Researcher: This site mixes acidic loops with strands bearing aromatic and aliphatic side chains, so a binder has to cover greasy surface without stranding charges away from water. The target is a DUF6894 domain-containing protein from Nitrobacteraceae, and the binder is an antibody Fv.

Target: MAQYFLHLVDGDDVICDPEGSDLPSIAAAREQALLSAREILAEAIKLGMQRVPRFIVAVSEGGNEVAVIDVREIVPPILK

Starting design: VH: EVQLVESGGGLVQPGGSLRLSCAASGFTFSDYLFVWVRQAPGKGLEWVAFITARKNRGYYADTMKGRFTISRDNSKNTLYLQMNSLRAEDTAVYYCTRAEKRTMIQDVWGQGTLVTVSS VL: DIQMTQSPSSLSASVGDRVTITCSASSSFLGLYWYQQKPGKSPKPWIYRASNLASGVPSRFSGSGSGTDFTLTISSLQPEDFATYYCQHPSPPTSTFGQGTKVEIK

The predicted pose of the binder on its target:
Amino acid sequence: MAQYFLHLVDGDDVICDPEGSDLPSIAAAREQALLSAREILAEAIKLGMQRVPRFIVAVSEGGNEVAVIDVREIVPPILK
Amino acid sequence: EVQLVESGGGLVQPGGSLRLSCAASGFTFSDYLFVWVRQAPGKGLEWVAFITARKNRGYYADTMKGRFTISRDNSKNTLYLQMNSLRAEDTAVYYCTRAEKRTMIQDVWGQGTLVTVSS
Amino acid sequence: DIQMTQSPSSLSASVGDRVTITCSASSSFLGLYWYQQKPGKSPKPWIYRASNLASGVPSRFSGSGSGTDFTLTISSLQPEDFATYYCQHPSPPTSTFGQGTKVEIK
Repeated sequence: MAQYFLHLVDGDDVICDPEGSDLPSIAAAREQALLSAREILAEAIKLGMQRVPRFIVAVSEGGNEVAVIDVREIVPPILK
Repeated sequence: EVQLVESGGGLVQPGGSLRLSCAASGFTFSDYLFVWVRQAPGKGLEWVAFITARKNRGYYADTMKGRFTISRDNSKNTLYLQMNSLRAEDTAVYYCTRAEKRTMIQDVWGQGTLVTVSS
Repeated sequence: DIQMTQSPSSLSASVGDRVTITCSASSSFLGLYWYQQKPGKSPKPWIYRASNLASGVPSRFSGSGSGTDFTLTISSLQPEDFATYYCQHPSPPTSTFGQGTKVEIK
């Protein structure tokens, strides 16, 4: 298990993850970022939101950026 | 007035222990993350430890791991640094500083407290 | 691990000079931050996210850069600008500082 931080990034609009999460691997951190992106999109649709963060950036405990999820790229093509 | 005040520094022998305190006032303590940064005499800034706002989880520079423990008591608006197994190279002024959750800007720093580790 | 190289370690300049300080750092989604420290005083935030001036910082200061290479520039050095400047890689959970650049009067 290691600590990963999942930050929300949209240009200069950044919401840092102040707490981090225990995850078993970089692959798990990427999967968690993907799941978080899906949850953000689902909530945005549910609430009629006009904006979502562009990226989720996963950062390891050592400060390295280990994954970047483009939230717009996870929308199925048929829904675009 | 937003303020951080460190205390607990002093002279200690190698292998000894000290606990530093940082008293906060003028802001909602539980809304912020906190960092200890040290500066050896005549040297640059060195990050020591970081504590999260809600889970109170500490993160440490590699050279401090296993020897230093960061903690916070939100009911007392106080940050702590427990330093064990002190070495001569730990001699420094120790600053506490708050970090804003969204930007991580360290906008408020204490005056520092001097720790001297020597025989 | 975060790599940081700040240069020069010191410089001497006259009032009115243009001064440039550089920092090479591992990539960060927050860019790079800068702090000013005067002798005997605590550091102050100076520039955040590479190019944004902190509150109260004079407009003669500017920051630039992206990726791994960043600069702090003082367009016309003033007496109150003689200090040590530190770059910082700000991404949680780490808070790595550059070695510092001491700006001294010539």

Modeller: All structures and binding changes here are computed, with no measurement to confirm them. Binder residues are marked HC or LC, for heavy or light chain, and numbered sequentially along each chain. Unmarked residues are the target's.

Researcher: The first candidate is HC Arg102His + LC Ser27Gly + LC Leu30Phe. HC Arg102 grazes Val14, Ile15 and Cys16, LC Ser27 grazes Glu65, and LC Leu30 rests on Val14 and Cys16. What happens?

Modeller: It is predicted to bind about as well as the start, which we keep. Its placement is uncertain, so the contacts explain nothing, and the changes cannot be judged separately.

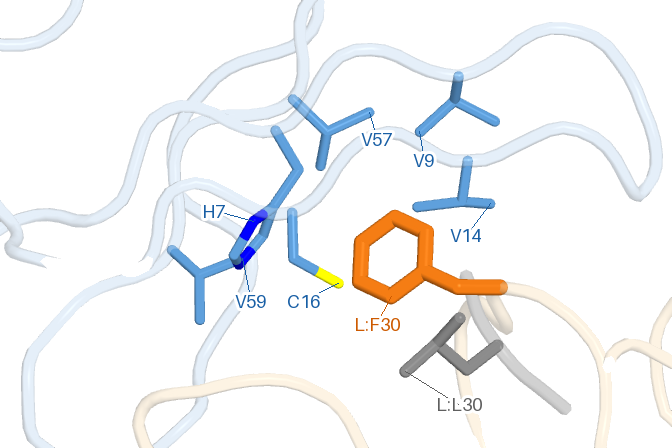
LC Leu30Phe near His7, Val14 and Cys16, with the old side chain gray, the new one orange and the target's residues blue. Here and below, any dashes link polar atoms that lie close in one sampled model; the text goes by what most predictions agree on, which may be fewer bonds.

Researcher: What about HC Arg54Lys? This CDR-H2 arginine lies against Glu19 and hydrogen-bonds to it through its backbone.

Modeller: Predicted binding is essentially unchanged, so the start stays. Lysine preserves the charge and the contacts, and the backbone bond needs no particular side chain.

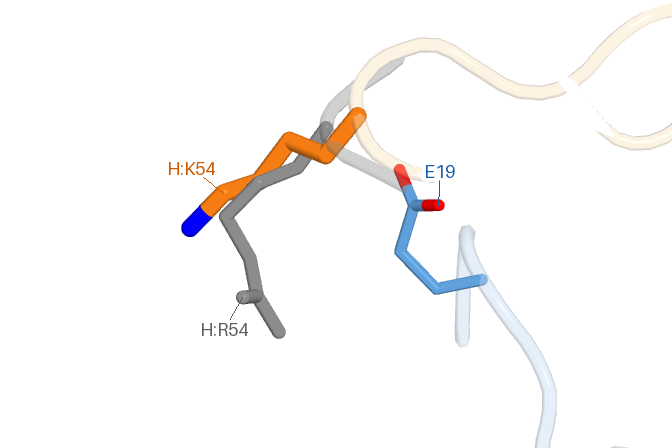
HC Arg54Lys beside Glu19.

Researcher: And HC Arg102Tyr alone, where CDR-H3 skims Val14 to Cys16?

Modeller: That is predicted to bind better and becomes the best design so far. Tyrosine lies against Ile15 and Pro18, its backbone hydrogen-bonds to that of Cys16, and the LC Pro92 backbone gains a bond to His7. A broad ring probably suits this nonpolar patch better than a flexible, charged chain.

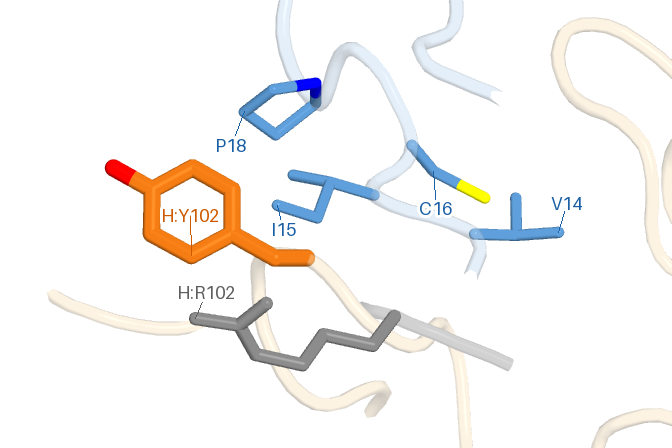
HC Arg102Tyr with Val14, Ile15, Cys16 and Pro18.

Researcher: In CDR-L2, LC Arg49 hydrogen-bonds to the backbone of Asp12. How does LC Arg49Trp fare?

Modeller: It is predicted to bind worse and is dropped. The binder sits differently, with tryptophan against Leu8, Ile15, Met49 and Pro53. Those greasy contacts apparently do not make up for giving up the original arrangement.

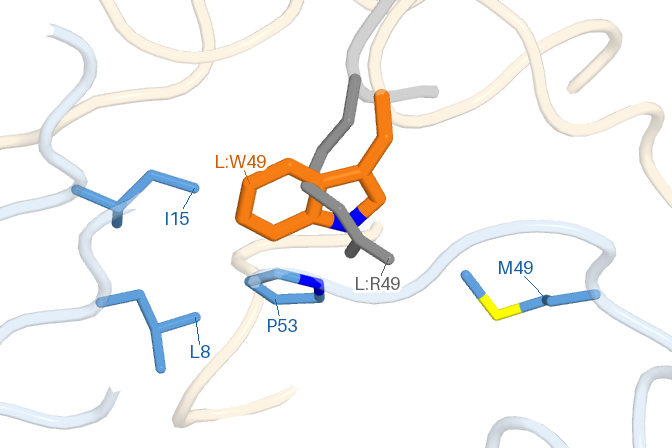
LC Arg49Trp with Leu8, Ile15, Met49 and Pro53, the old binder overlaid on the new pose.

Researcher: LC Pro93, in CDR-L3, sits against Phe5 and Glu61. What does LC Pro93Phe do?

Modeller: The prediction is much worse binding, so proline stays. No reliable binding arrangement emerges. Proline may hold the loop in shape, or phenylalanine may simply be too large here.

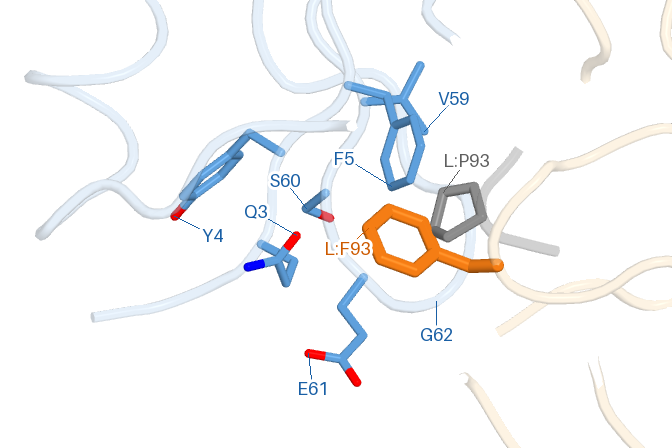
LC Pro93Phe near Phe5, Val59, Glu61 and Gly62.

Researcher: HC Phe50, in CDR-H2, has no lasting contact with the target. What of HC Phe50Lys?

Modeller: It is predicted to bind far worse, and we discard it. The complex is too uncertain to show why. The ring may support the neighbouring binding loops, in a sheltered spot where a charge would be costly.

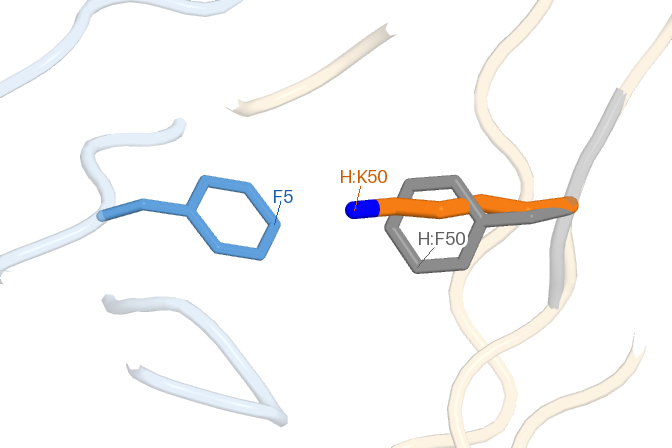
HC Phe50Lys near Phe5, the variant overlaid on the earlier design's pose.

Researcher: HC Arg54Lys comes up again, now alongside HC Tyr102. The arginine still contacts Glu19. What is the result?

Modeller: This time it is predicted to bind better and is carried forward. Lysine makes the same contacts as arginine, so they do not explain the gain. Since the change was neutral earlier, it is weak evidence for a general lysine preference.

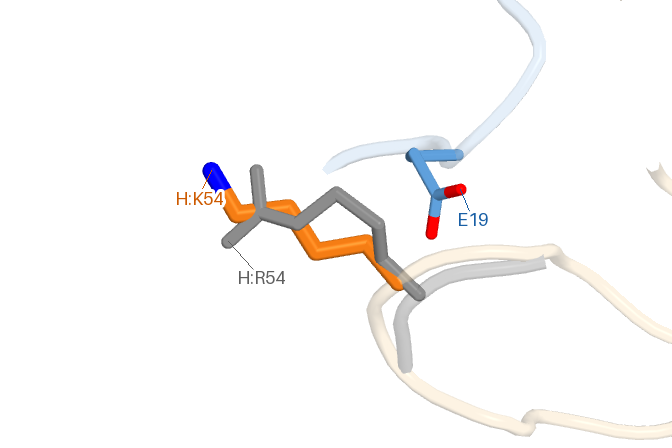
HC Arg54Lys next to Glu19.

Researcher: Next is LC Thr94Val, in CDR-L3, where threonine now only brushes Glu61.

Modeller: This candidate is predicted to bind better, making it the best design so far. Valine lightly touches Glu61, Gly62 and Gly63, and LC Ser27 gains a hydrogen bond to Glu65. Replacing a hydroxyl with a methyl may settle the light chain against the target, though the direct contact is slight.

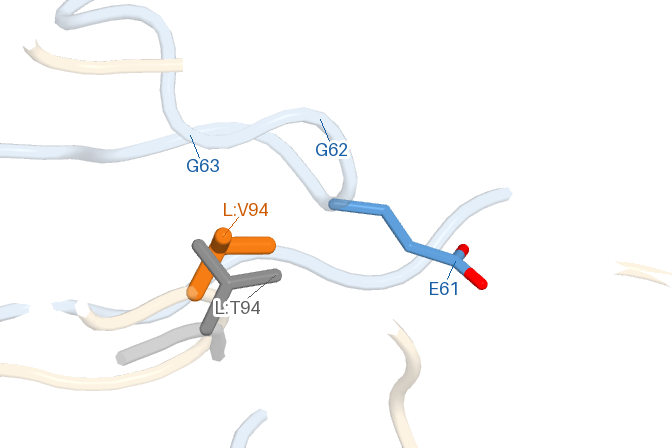
LC Thr94Val beside Glu61, Gly62 and Gly63.

Researcher: Consider HC Tyr59Gly + LC Phe29Glu + LC Pro92Asp. HC Tyr59 hydrogen-bonds to Gln3 and covers Phe5 and Glu61. LC Phe29 now lies against Phe55, Val57, Glu65 and Val68. LC Pro92 meets Phe5, His7 and Cys16, with its backbone bonded to His7.

Modeller: Together they are predicted to bind far worse, and none is kept. The binder has no dependable placement. Removing rings from the strand face while bringing acids to an acidic target is plausibly harmful, but no single change can be blamed.

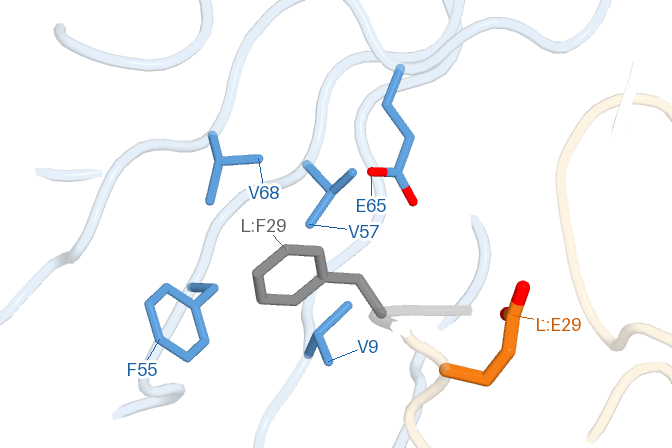
LC Phe29Glu with Phe55, Val57, Glu65 and Val68, the variant overlaid on the earlier design's pose.

Researcher: HC Tyr102 covers Ile15 and Pro18 and pairs with the Cys16 backbone. What does HC Tyr102Asn give?

Modeller: Worse predicted binding, so tyrosine remains. Asparagine keeps the backbone bond but loses the side-chain packing, although HC Lys101 picks up contact with Pro18. That suggests the ring contributes something beyond the bond.

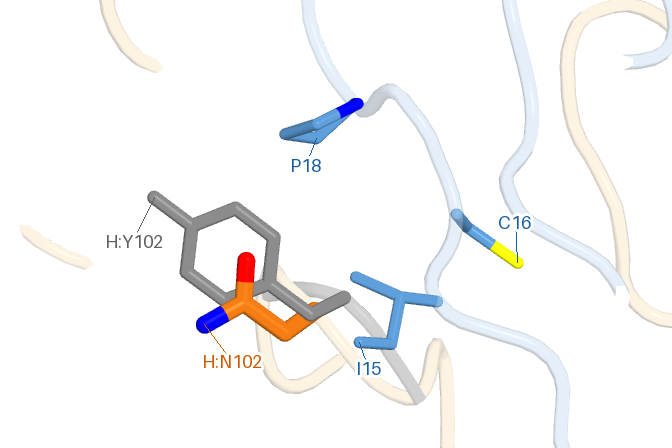
HC Tyr102Asn with Ile15, Cys16 and Pro18.

Researcher: LC Ser51, in CDR-L2, just reaches Asp12. How about LC Ser51Glu?

Modeller: It is predicted to bind worse and is set aside. Glutamate puts a negative charge near Asp12, and LC Ser91 loses contact with His7. Repulsion is the likely cause.

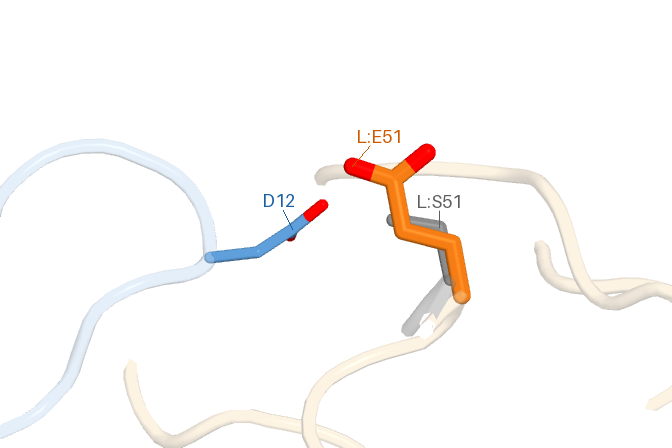
LC Ser51Glu near Asp12.

Researcher: What about LC Phe29Trp, where CDR-L1 meets Phe55, Val57, Glu65 and Val68?

Modeller: Predicted binding is about level, so phenylalanine stays. Tryptophan contacts His7, Val57, Val59 and Glu65, while the salt bridge from HC Arg57 to Asp22 and the bond from LC Ser27 to Glu65 disappear. The larger ring seems to trade contacts without a net gain.

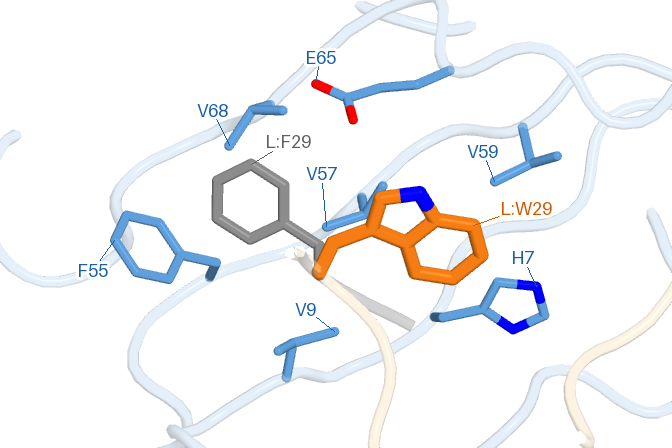
LC Phe29Trp among His7, Phe55, Val57, Val59, Glu65 and Val68.

Researcher: And HC Tyr102Val, replacing the ring over Ile15 and Pro18?

Modeller: It is predicted to bind far worse, and we keep tyrosine. The Cys16 backbone bond survives, but the packing goes. So do the LC Ser27 bond to Glu65, a salt bridge from LC Arg49 to Asp13, and the contact of LC Ala50 with Asp12. Being nonpolar seems insufficient, as valine probably lacks the reach to cover this patch.

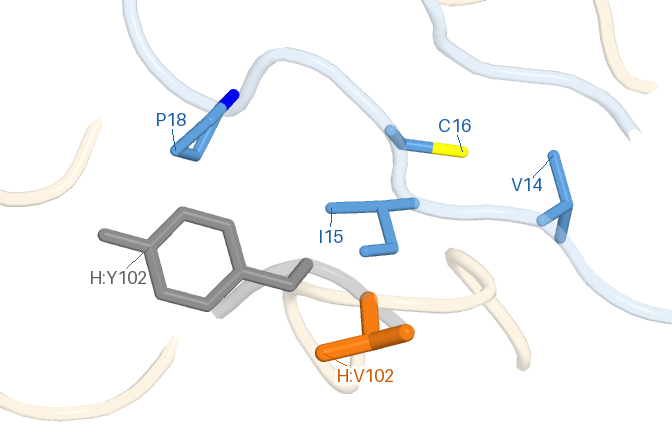
HC Tyr102Val with Val14, Ile15, Cys16 and Pro18.

Researcher: Now take HC Thr52Asn + LC Leu32Arg + LC Ala50Val. HC Thr52 touches and hydrogen-bonds to Glu19, LC Leu32 has no consistent target contact, and LC Ala50 rests against Asp12.

Modeller: The combination is predicted to bind better and becomes the best design so far. HC Asn52 hydrogen-bonds to the backbone of Pro18 and Glu19, LC Arg32 forms a salt bridge with Asp12, and LC Val50 stays against Asp12. LC Arg49 exchanges its Asp13 salt bridge for a bond to the Val14 backbone, and LC Phe29 loses Glu65. The new charge pair and backbone bonds could both help, but their shares are unknown.

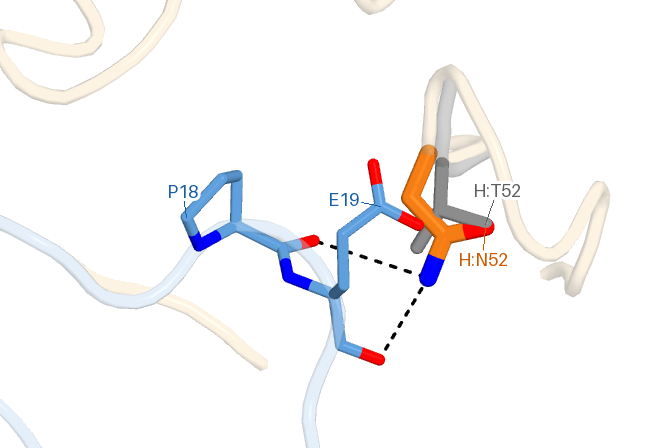
HC Thr52Asn beside Pro18 and Glu19.

Researcher: HC Thr103, in CDR-H3, makes no regular contact with the target. What does HC Thr103Ser do?

Modeller: Predicted binding hardly moves, and threonine is retained. Serine does not engage the target either, so the missing methyl probably matters little.

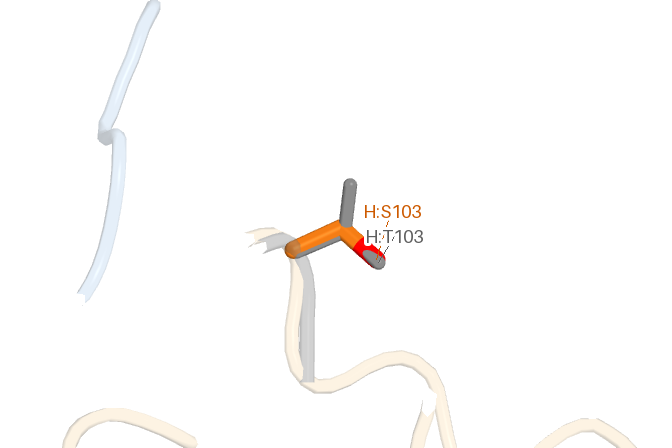
HC Thr103Ser, with no target residue close enough to be drawn.

Researcher: Nearby, HC Lys101 leans on Pro18. How does HC Lys101Met compare?

Modeller: It is predicted to bind similarly, so lysine stays. Methionine leans on Pro18 too, suggesting that this contact depends on an extended side chain more than on charge.

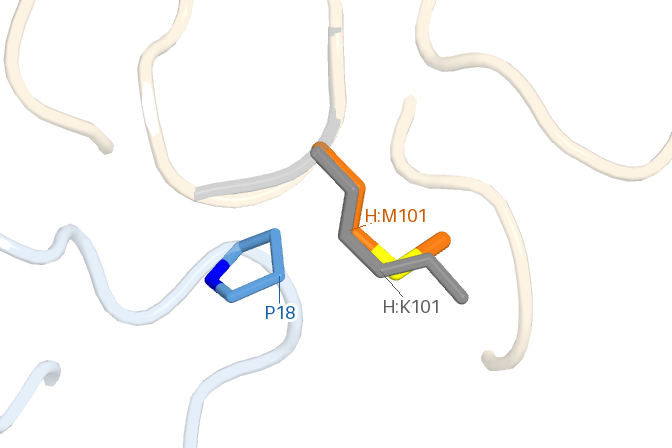
HC Lys101Met against Pro18.

Researcher: What about LC Ser51Arg, where serine sits at the edge of Asp12?

Modeller: It is predicted to bind about the same and is not adopted. Arginine does form a salt bridge with Asp12, but LC Arg32 already pairs with that acid, so another partner may add little. With the glutamate result, this suggests that the position penalizes a negative charge without rewarding a positive one.

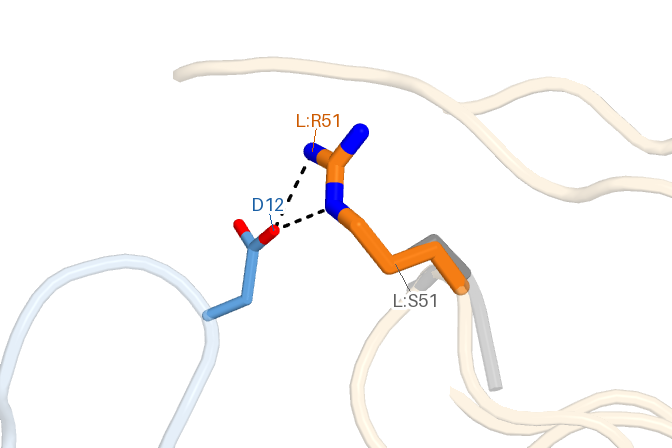
LC Ser51Arg near Asp12.

Researcher: Which design comes out best overall?

Modeller: The one carrying HC Thr52Asn + HC Arg54Lys + HC Arg102Tyr + LC Leu32Arg + LC Ala50Val + LC Thr94Val. It is predicted to bind far better than the start, with a confidently modelled interface.

Final design: VH: EVQLVESGGGLVQPGGSLRLSCAASGFTFSDYLFVWVRQAPGKGLEWVAFINAKKNRGYYADTMKGRFTISRDNSKNTLYLQMNSLRAEDTAVYYCTRAEKYTMIQDVWGQGTLVTVSS VL: DIQMTQSPSSLSASVGDRVTITCSASSSFLGRYWYQQKPGKSPKPWIYRVSNLASGVPSRFSGSGSGTDFTLTISSLQPEDFATYYCQHPSPPVSTFGQGTKVEIK

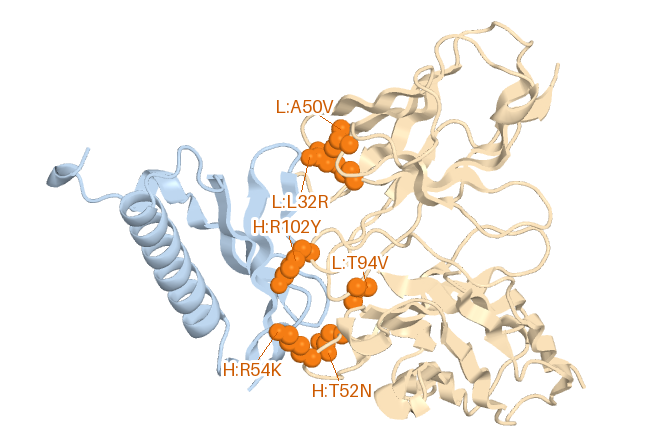
The whole final complex, with the target pale blue, the binder pale orange and the side chains that differ from the start as orange spheres.

Researcher: So what does this target want from a binder?

Modeller: The predictions favor a broad aromatic ring at HC 102, covering Ile15 and Pro18 while its backbone pairs with Cys16. On the strand face, they favor keeping HC Tyr59, LC Pro92 and LC Pro93 around Phe5, and an aromatic at LC 29 by Val57. Valine is preferred to threonine at LC 94.

Around these, the favored design uses polar partners. HC Asn52 and the backbone of HC 53 to 55 hold Glu19, HC Arg57 pairs with Asp22, LC Arg49 bonds to the Val14 backbone, and LC Arg32 pairs with Asp12. The changes at HC 52 and LC 32 are supported only as a set with LC Val50.

The predictions disfavor small side chains at HC 102, an acid at LC 51, bulky aromatics at LC 49 or LC 93, and lysine in place of HC Phe50, even though that ring has no lasting target contact. A further salt bridge to the already paired Asp12 brings no predicted gain.